How does a small helical protein get a grip on a surface where greasy side chains lie right beside charged ones? It has to cover the nonpolar groups closely while leaving each charge with water or a partner. That is the problem posed by the carrier domain of the reducing polyketide synthase FUB1, from Gibberella moniliformis.

The target sequence: EVYEIVLQQLLEGVSKIIKADVEDMDSRKSLPALGIDSLVAIEIRTWLLKEFQADLSVFDIVSNDPLTGFAKKVMAKS

The starting minibinder: NVIRVIRRALQELIASAKPEDKEKMRKFADKFVAAAARRLRADPSPAVARRNLRILDKALEMLDPFVSPSGKEANRRLRERVRRQ

Here is the predicted structure of the unmutated complex.
């Protein structure tokens, strides 16, 4: 439940930041695989701090972890 | 403010970087230069362009020590273009 809520919120928030349809977000892909670049990664880090109080590094955000695993990391750092 | 957020995030990343993070820093910096170049090639409003130039110039300066040799040339050309504005 909490995990699924966090994952859905991540998909929605990231889709807004990259200006993509949430329906096109494949949660098995990493953030770089979904098309984020280094500038967007900083924006995502700021958003995660603000919305989830999750202190992830930029290196976590640009890793090749699929979003399904990334959501667990967001929860662990929250 | 977006400008302050980006500079703070870069200051924190650089300050926390360890020798073992050298390759991660290089990859991040090279991709940052590429992303910055893409945004400057976009056709934004004059106000957005001026703001982006201020943010990008300082950020590119901060990341220059970490970019690859080809990235340094790209960084130099980009900053030169920014400063001509």
């Amino acid at each position: 439940e909490v995990y699924e809520i966090v994952l859905q919120q991540l998909l929605e928030g990231v889709s807004k930041i990259i200006k993509a349809d949430v329906e096109d977000m494949d949660s098995r892909k990493s953030l770089p695989a979904l098309g984020i670049d280094s500038l967007v990664a900083i924006e995502i880090r700021t958003w995660l701090l603000k919305e989830f109080q999750a202190d992830l590094s930029v290196f976590d955000i640009v890793s090749n972890d699929p979003l399904t695993g990334f959501a667990k990391k967001v929860m662990a750092k929250s | 403010n977006v400008i302050r957020v980006i500079r703070r995030a870069l200051q924190e990343l650089i300050a926390s970087a360890k020798p073992e993070d050298k390759e991660k820093m290089r990859k991040f910096a090279d991709k940052f230069v590429a992303a910055a170049a893409r945004r400057l090639r976009a056709d934004p409003s004059p106000a957005v362009a001026r703001r982006n130039l201020r943010i990008l110039d300082k950020a590119l300066e901060m990341l220059d020590p970490f970019v690859s040799p080809s990235g340094k040339e790209a960084n130099r050309r980009l900053r030169e273009r920014v400063r001509r504005q």

All structures and binding effects described here come from computation, and none has been measured.

At the start, helix 1 of the binder lies against the target's Ile42, Thr46, Val58 and Phe59 and forms a salt bridge with its Arg45. Helix 2 shares much of that patch and extends over the target's Ser38 and Leu39, with binder Arg38 and Arg39 pairing with target Asp37. Each trial makes substitutions in the best design so far and is judged against it.

## Trial 1: Tyrosines on helix 2

What do K24Y and F28Y do together? Predicted affinity falls sharply. Binder Lys24 originally rests on target Phe59, and binder Phe28 on target Ser38, Ile42 and Val58, but the variant cannot be placed reliably. A hydroxyl at position 28 may be costly to bury among nonpolar groups, though either substitution could be responsible.

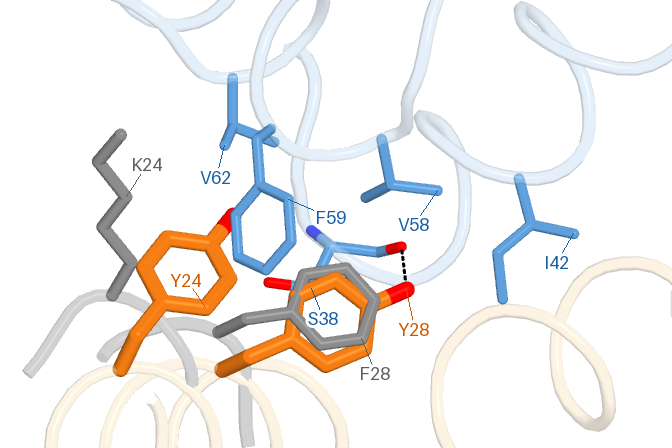
F28Y and K24Y, with old side chains in gray, new ones in orange, and target Ser38, Ile42, Val58, Phe59 and Val62 in blue. Here and below, any dashes link polar atoms that lie close in one sampled model; the text follows the consensus of the predictions, so the two can differ.

## Trial 2: A pair of methionines

How do I6M and A36M fare? They are predicted to be neutral and are not kept. Binder position 6 trades target Ile42 for Leu39, and Met36 settles against the same leucine, which the alanine only grazes. Flexible methionines seem to redistribute the packing without improving it.

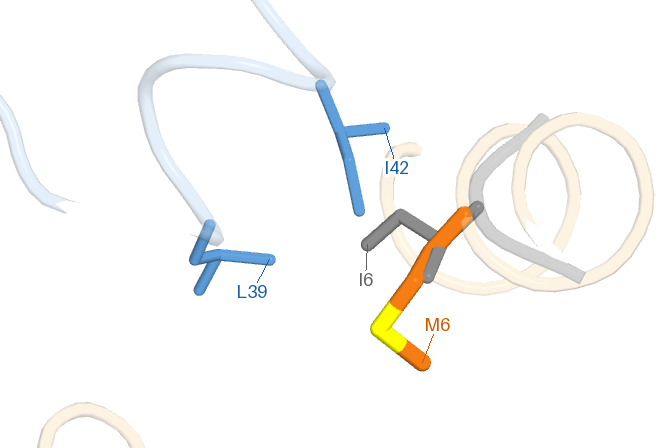
I6M beside target Leu39 and Ile42.

## Trial 3: Polar groups on helix 3

What follows from A47E and M62Q? The design ranks higher, and both substitutions are carried forward. Neither position touches the target consistently, before or after. Binder Glu12 even loses its salt bridge to target Arg45, and binder Phe28 its backbone hydrogen bond to target Ser38. The contacts do not explain this gain.

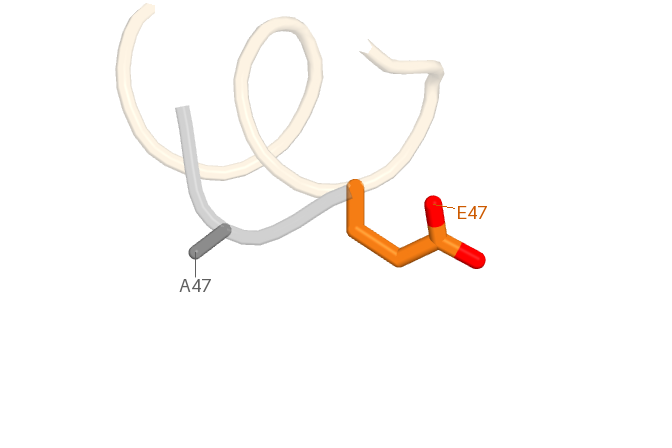
A47E, with the old binder overlaid on the new pose and no target residue near enough to draw.

## Trial 4: Rings at positions 9 and 25

How does the design respond to A9H and M25Y? It ranks far lower. On helix 1, binder Ala9 only brushes target Ile42 and Thr46, whereas histidine presses against both and hydrogen-bonds to target Arg45 and Thr46. Binder Tyr25 keeps the methionine's contact with target Phe59, but binder Asp21 loses its own. Perhaps the new hydrogen bonds fail to repay the cost of stripping water from polar groups.

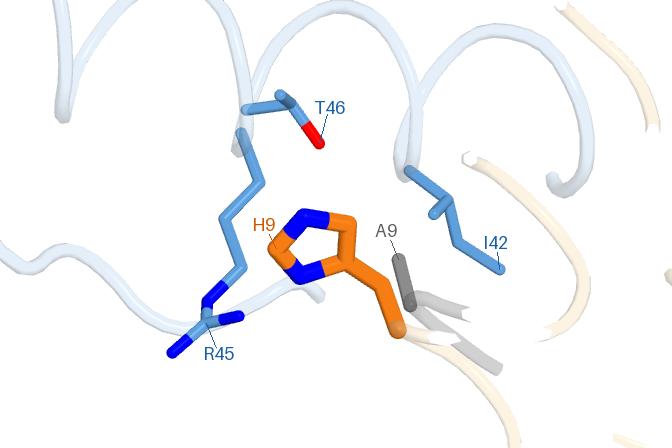
A9H with target Ile42, Arg45 and Thr46.

## Trial 5: Serine and glutamine on helix 2

What happens with F28S and F32Q? The pair is predicted to weaken binding greatly. Between them, the binder's two phenylalanines cover target Ser38, Leu39, Ile42, Val58 and Val62, and without them no convincing complex emerges. Smaller, polar side chains are probably poor substitutes for broad rings on this largely hydrophobic surface.

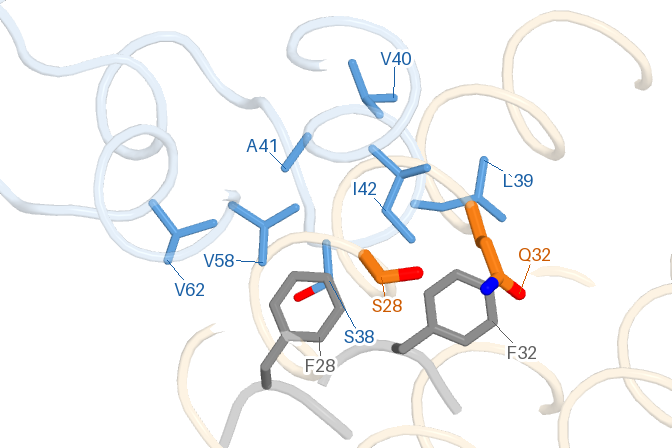
F28S and F32Q overlaid on the earlier pose, near target Ser38, Leu39, Ile42, Val58 and Val62.

## Trial 6: Smaller hydrophobic side chains

What if the replacements stay nonpolar, as in I6V and F28L? Predicted affinity falls steeply. Binder Ile6 touches target Leu39 and Ile42 in the best design so far, and binder Phe28 shares that isoleucine. With both trimmed, the binding arrangement becomes uncertain, suggesting that size and shape matter as well as greasiness.

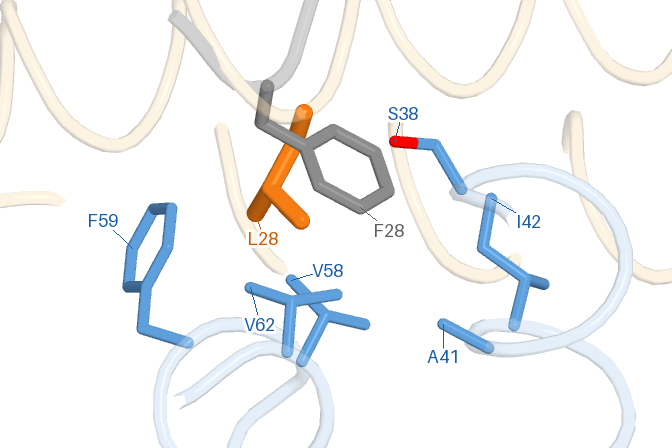
F28L overlaid on the earlier pose, among target Ser38, Ile42, Val58, Phe59 and Val62.

## Trial 7: Replacing two alanines

Where do A9R and A35P leave the design? It ranks far lower, with no dependable placement on the target. Binder Ala9 sits at the fringe of target Ile42 and Thr46, and binder Ala35 lies against target Asp37. Proline lacks the backbone NH that a helix uses for hydrogen bonding and may distort helix 2, although the arginine could also contribute.

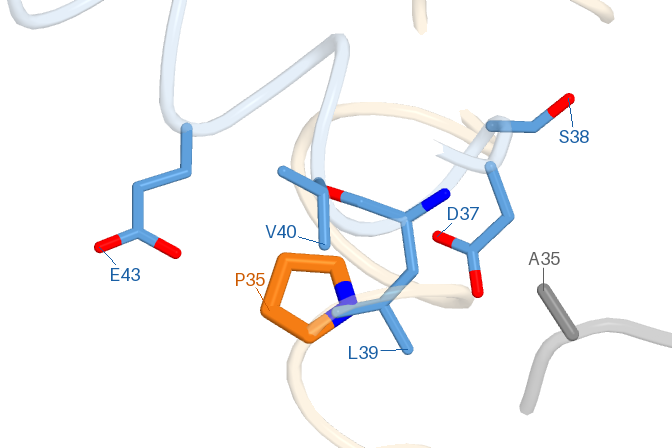
A35P overlaid on the earlier pose, close to target Asp37, Ser38 and Leu39.

## Trial 8: Helices 3 and 4

Do R50A and N75L make a difference? They are predicted to be deleterious. Neither the old nor the new side chains maintain contact with the target, so the interface offers no explanation. An effect on the binder's own fold is one possibility.

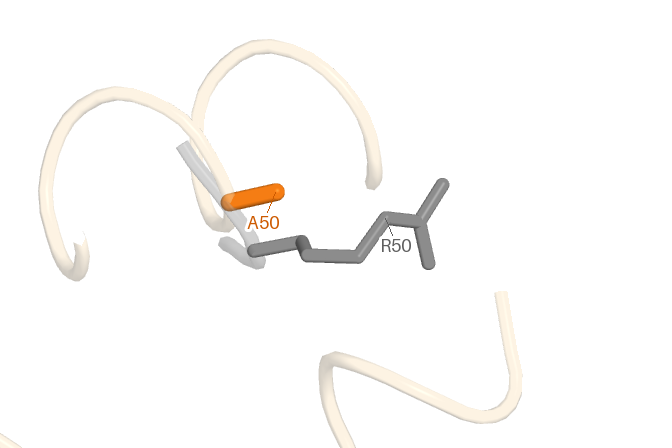
R50A, with no target residue close enough to show.

## Trial 9: Leucine and histidine

What is the effect of K24L with F28H? Predicted affinity falls a long way. The original lysine meets target Phe59 and the phenylalanine spans target Ser38, Ile42, Val58 and Val62, while the variant has no trustworthy pose. Histidine retains a ring, but a smaller and more polar one, which plausibly suits this patch less well.

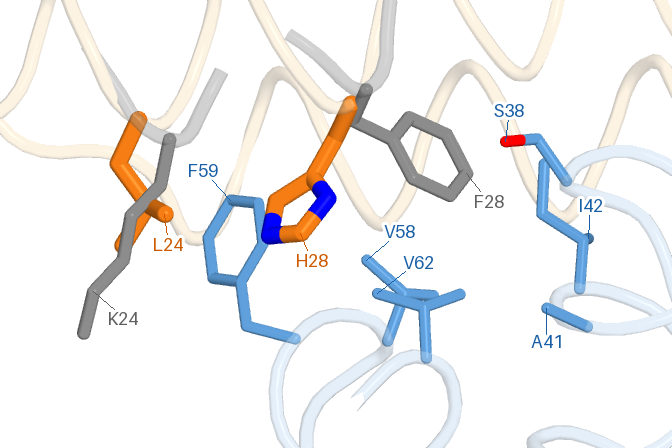
F28H and K24L overlaid on the earlier pose, facing target Ser38, Ile42, Val58, Phe59 and Val62.

## Trial 10: Positions 24 and 35

And K24I combined with A35H? This pair is predicted to be strongly deleterious. The contacts of binder Lys24 with target Phe59 and binder Ala35 with target Asp37 give way to an unresolved complex. Histidine may crowd the aspartate, or branched isoleucine may not reproduce lysine's long, flexible reach.

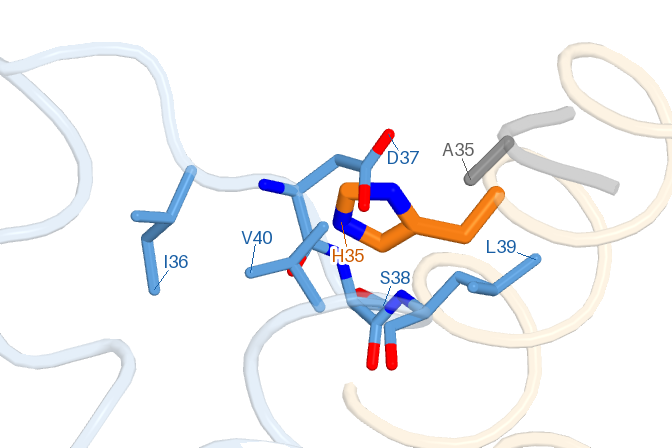
A35H overlaid on the earlier pose, alongside target Asp37, Ser38 and Leu39.

## Trial 11: One carbon fewer, one hydroxyl more

How much do I6V and F32Y matter? They are predicted to weaken binding severely. Binder Ile6 and Phe32 both lie against target Leu39 and Ile42, and the variant's position cannot be established. The added hydroxyl may fit poorly there, but I6V also appears in trial 6 and could contribute to both losses.

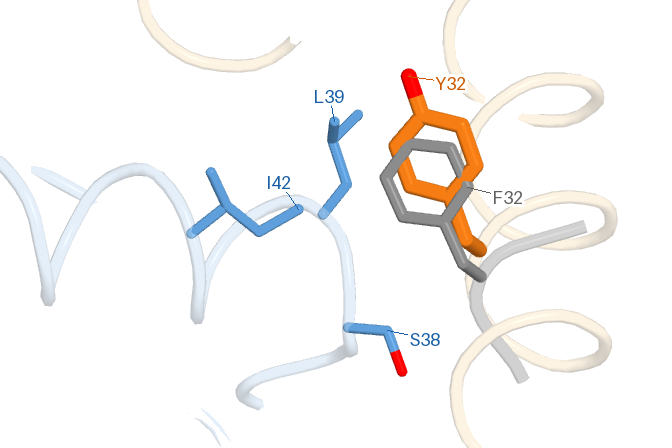
F32Y next to target Ser38, Leu39 and Ile42.

## Trial 12: Neighbors on helix 1

What comes of A9M and L10R? Predicted affinity is about unchanged, and the pair is not kept. Binder Met9 reaches target Val58 and Phe59, while binder Arg10 gives up the leucine's contact with target Ile42.

Elsewhere, binder Val2 and Val5 take up that isoleucine, binder Leu13 and Asp21 leave target Val58 and Phe59 respectively, and binder Arg8 approaches the like charge of target Arg45. Gains and losses appear to cancel.

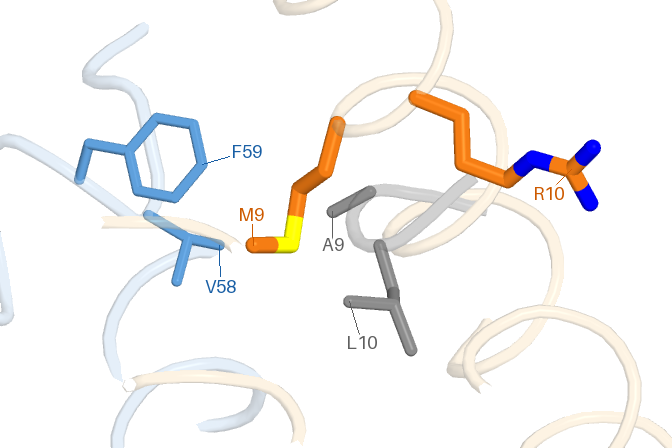
A9M and L10R with target Val58 and Phe59, the old binder overlaid on the new pose.

## Trial 13: Nonpolar groups on helices 1 and 3

How do V5F and N52L change things? Predicted affinity rises sharply, and this becomes the best design so far. Binder Phe5 gives up the valine's contact with target Thr46, while binder Leu52 meets target Leu39, where the asparagine has no lasting contact.

The whole binder shifts. Its Leu10, Leu13 and Asp21 lose contacts, its Ala35 gains target Leu39, and helix 3 brings Ile55 and Lys58 onto target Ile42. Binder Gln62, introduced in trial 3, now hydrogen-bonds to the target. A more hydrophobic helix 3 may favor this arrangement, but neither substitution is tested alone.

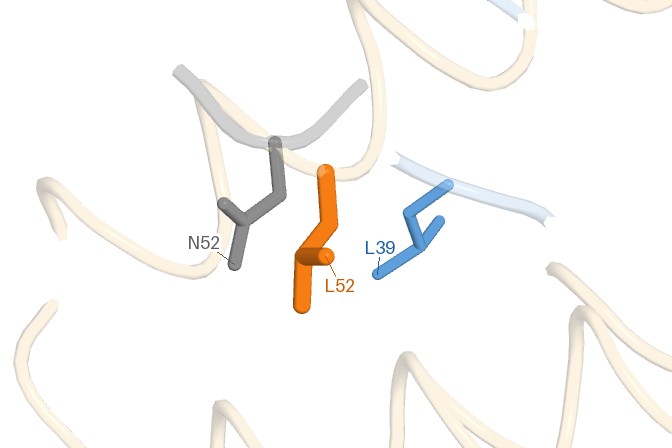
N52L beside target Leu39, the old binder overlaid on the new pose.

## Trial 14: Charges on helix 3

What do I55E and Q62R bring? The design ranks far lower and has no well-defined pose. Beforehand, binder Ile55 covers target Leu39 and Ile42, and binder Gln62 hydrogen-bonds to target Thr46 and the backbone of target Ile42. Glutamate would put a charge against nonpolar side chains, and arginine would sit near the target's positive Arg45. Either could account for the loss.

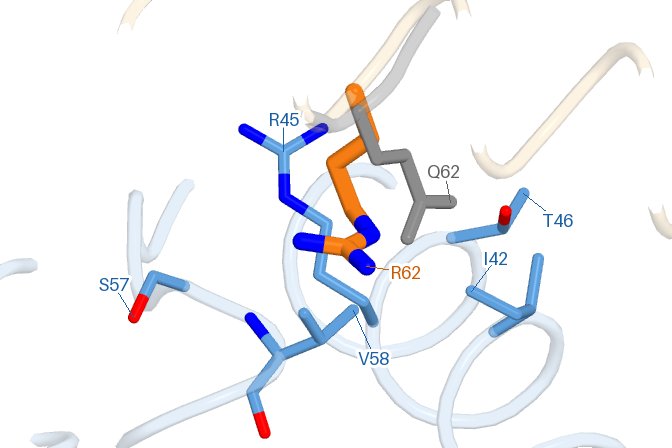
Q62R overlaid on the earlier pose, near target Ile42, Arg45, Thr46, Ser57 and Val58.

## Trial 15: Tyrosines at positions 25 and 66

How does M25Y fare alongside F66Y? Predicted affinity falls. Binder Tyr25 engages target Phe59 more fully than the methionine does, but binder position 66 loses that ring and keeps only target Ser57. Binder Phe28 also parts from target Phe59 and Val62, and binder Gln62 from target Val58. The new contact seems too little to offset the looser packing around it.

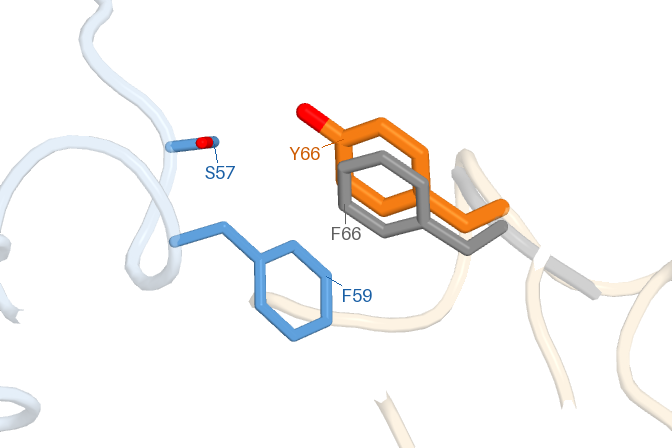
F66Y with target Ser57 and Phe59.

## Trial 16: A pair of arginines

What is the result of F32R and K58R? They are predicted to be strongly deleterious. Binder Arg32 still touches target Leu39 but loses Ser38, binder position 58 stays on target Ile42, and binder Gln62 slips off target Val58. Exchanging a nonpolar ring for a charge beside a leucine looks the likelier cause, though the effects are not separated.

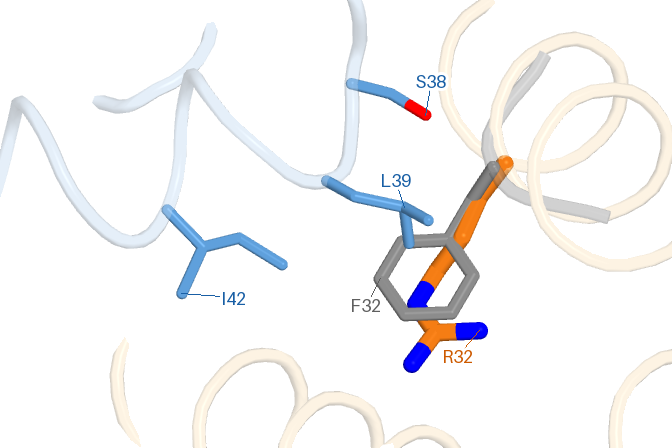
F32R near target Ser38, Leu39 and Ile42.

## What this target wants from a binder

The best design overall comes from trial 13 and carries V5F, A47E, N52L and M62Q. It ranks far higher than the start, and its interface is modelled with confidence.

Its sequence: NVIRFIRRALQELIASAKPEDKEKMRKFADKFVAAAARRLRADPSPEVARRLLRILDKALEQLDPFVSPSGKEANRRLRERVRRQ

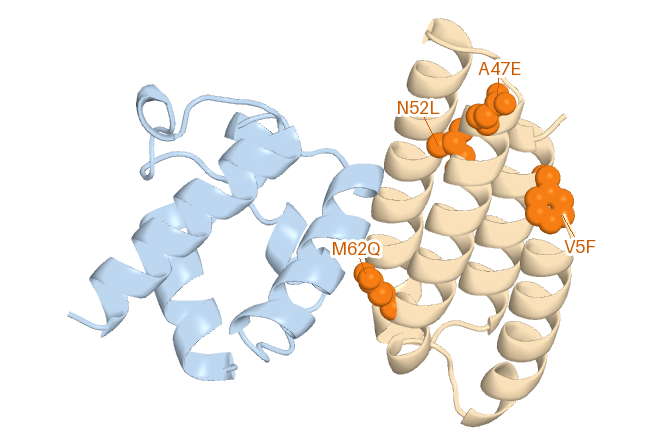
The final complex, with the target in pale blue, the binder in pale orange and the side chains that differ from the start as orange spheres.

The predictions favor a hydrophobic face built from binder helices 2 and 3. At its center, binder Phe28 spans target Ser38, Ile42, Val58, Phe59 and Val62. The binder's Phe32, Ala35, Leu52 and Ile55 gather around target Leu39, and its Ile55, Lys58 and Ala59 cover target Ile42. Binder Lys24, Leu63 and Phe66 meet target Phe59, the lysine presumably through its hydrocarbon stem.

They also favor polar groups with matching partners. Binder Arg38 and Arg39 pair with target Asp37, although no trial varies them. The binder's uncharged Gln62 lies against target Arg45 while hydrogen-bonding to target Thr46 and the Ile42 backbone.

Because substitutions come in pairs, advice on single positions is an inference. On that basis, the predictions favor keeping phenylalanine at binder positions 28, 32 and 66, even over tyrosine, along with lysine at 24 and a small alanine at 35. They argue against tyrosine at 25, against shrinking the central hydrophobic side chains, and against the charges tried at 32, 55 and 62.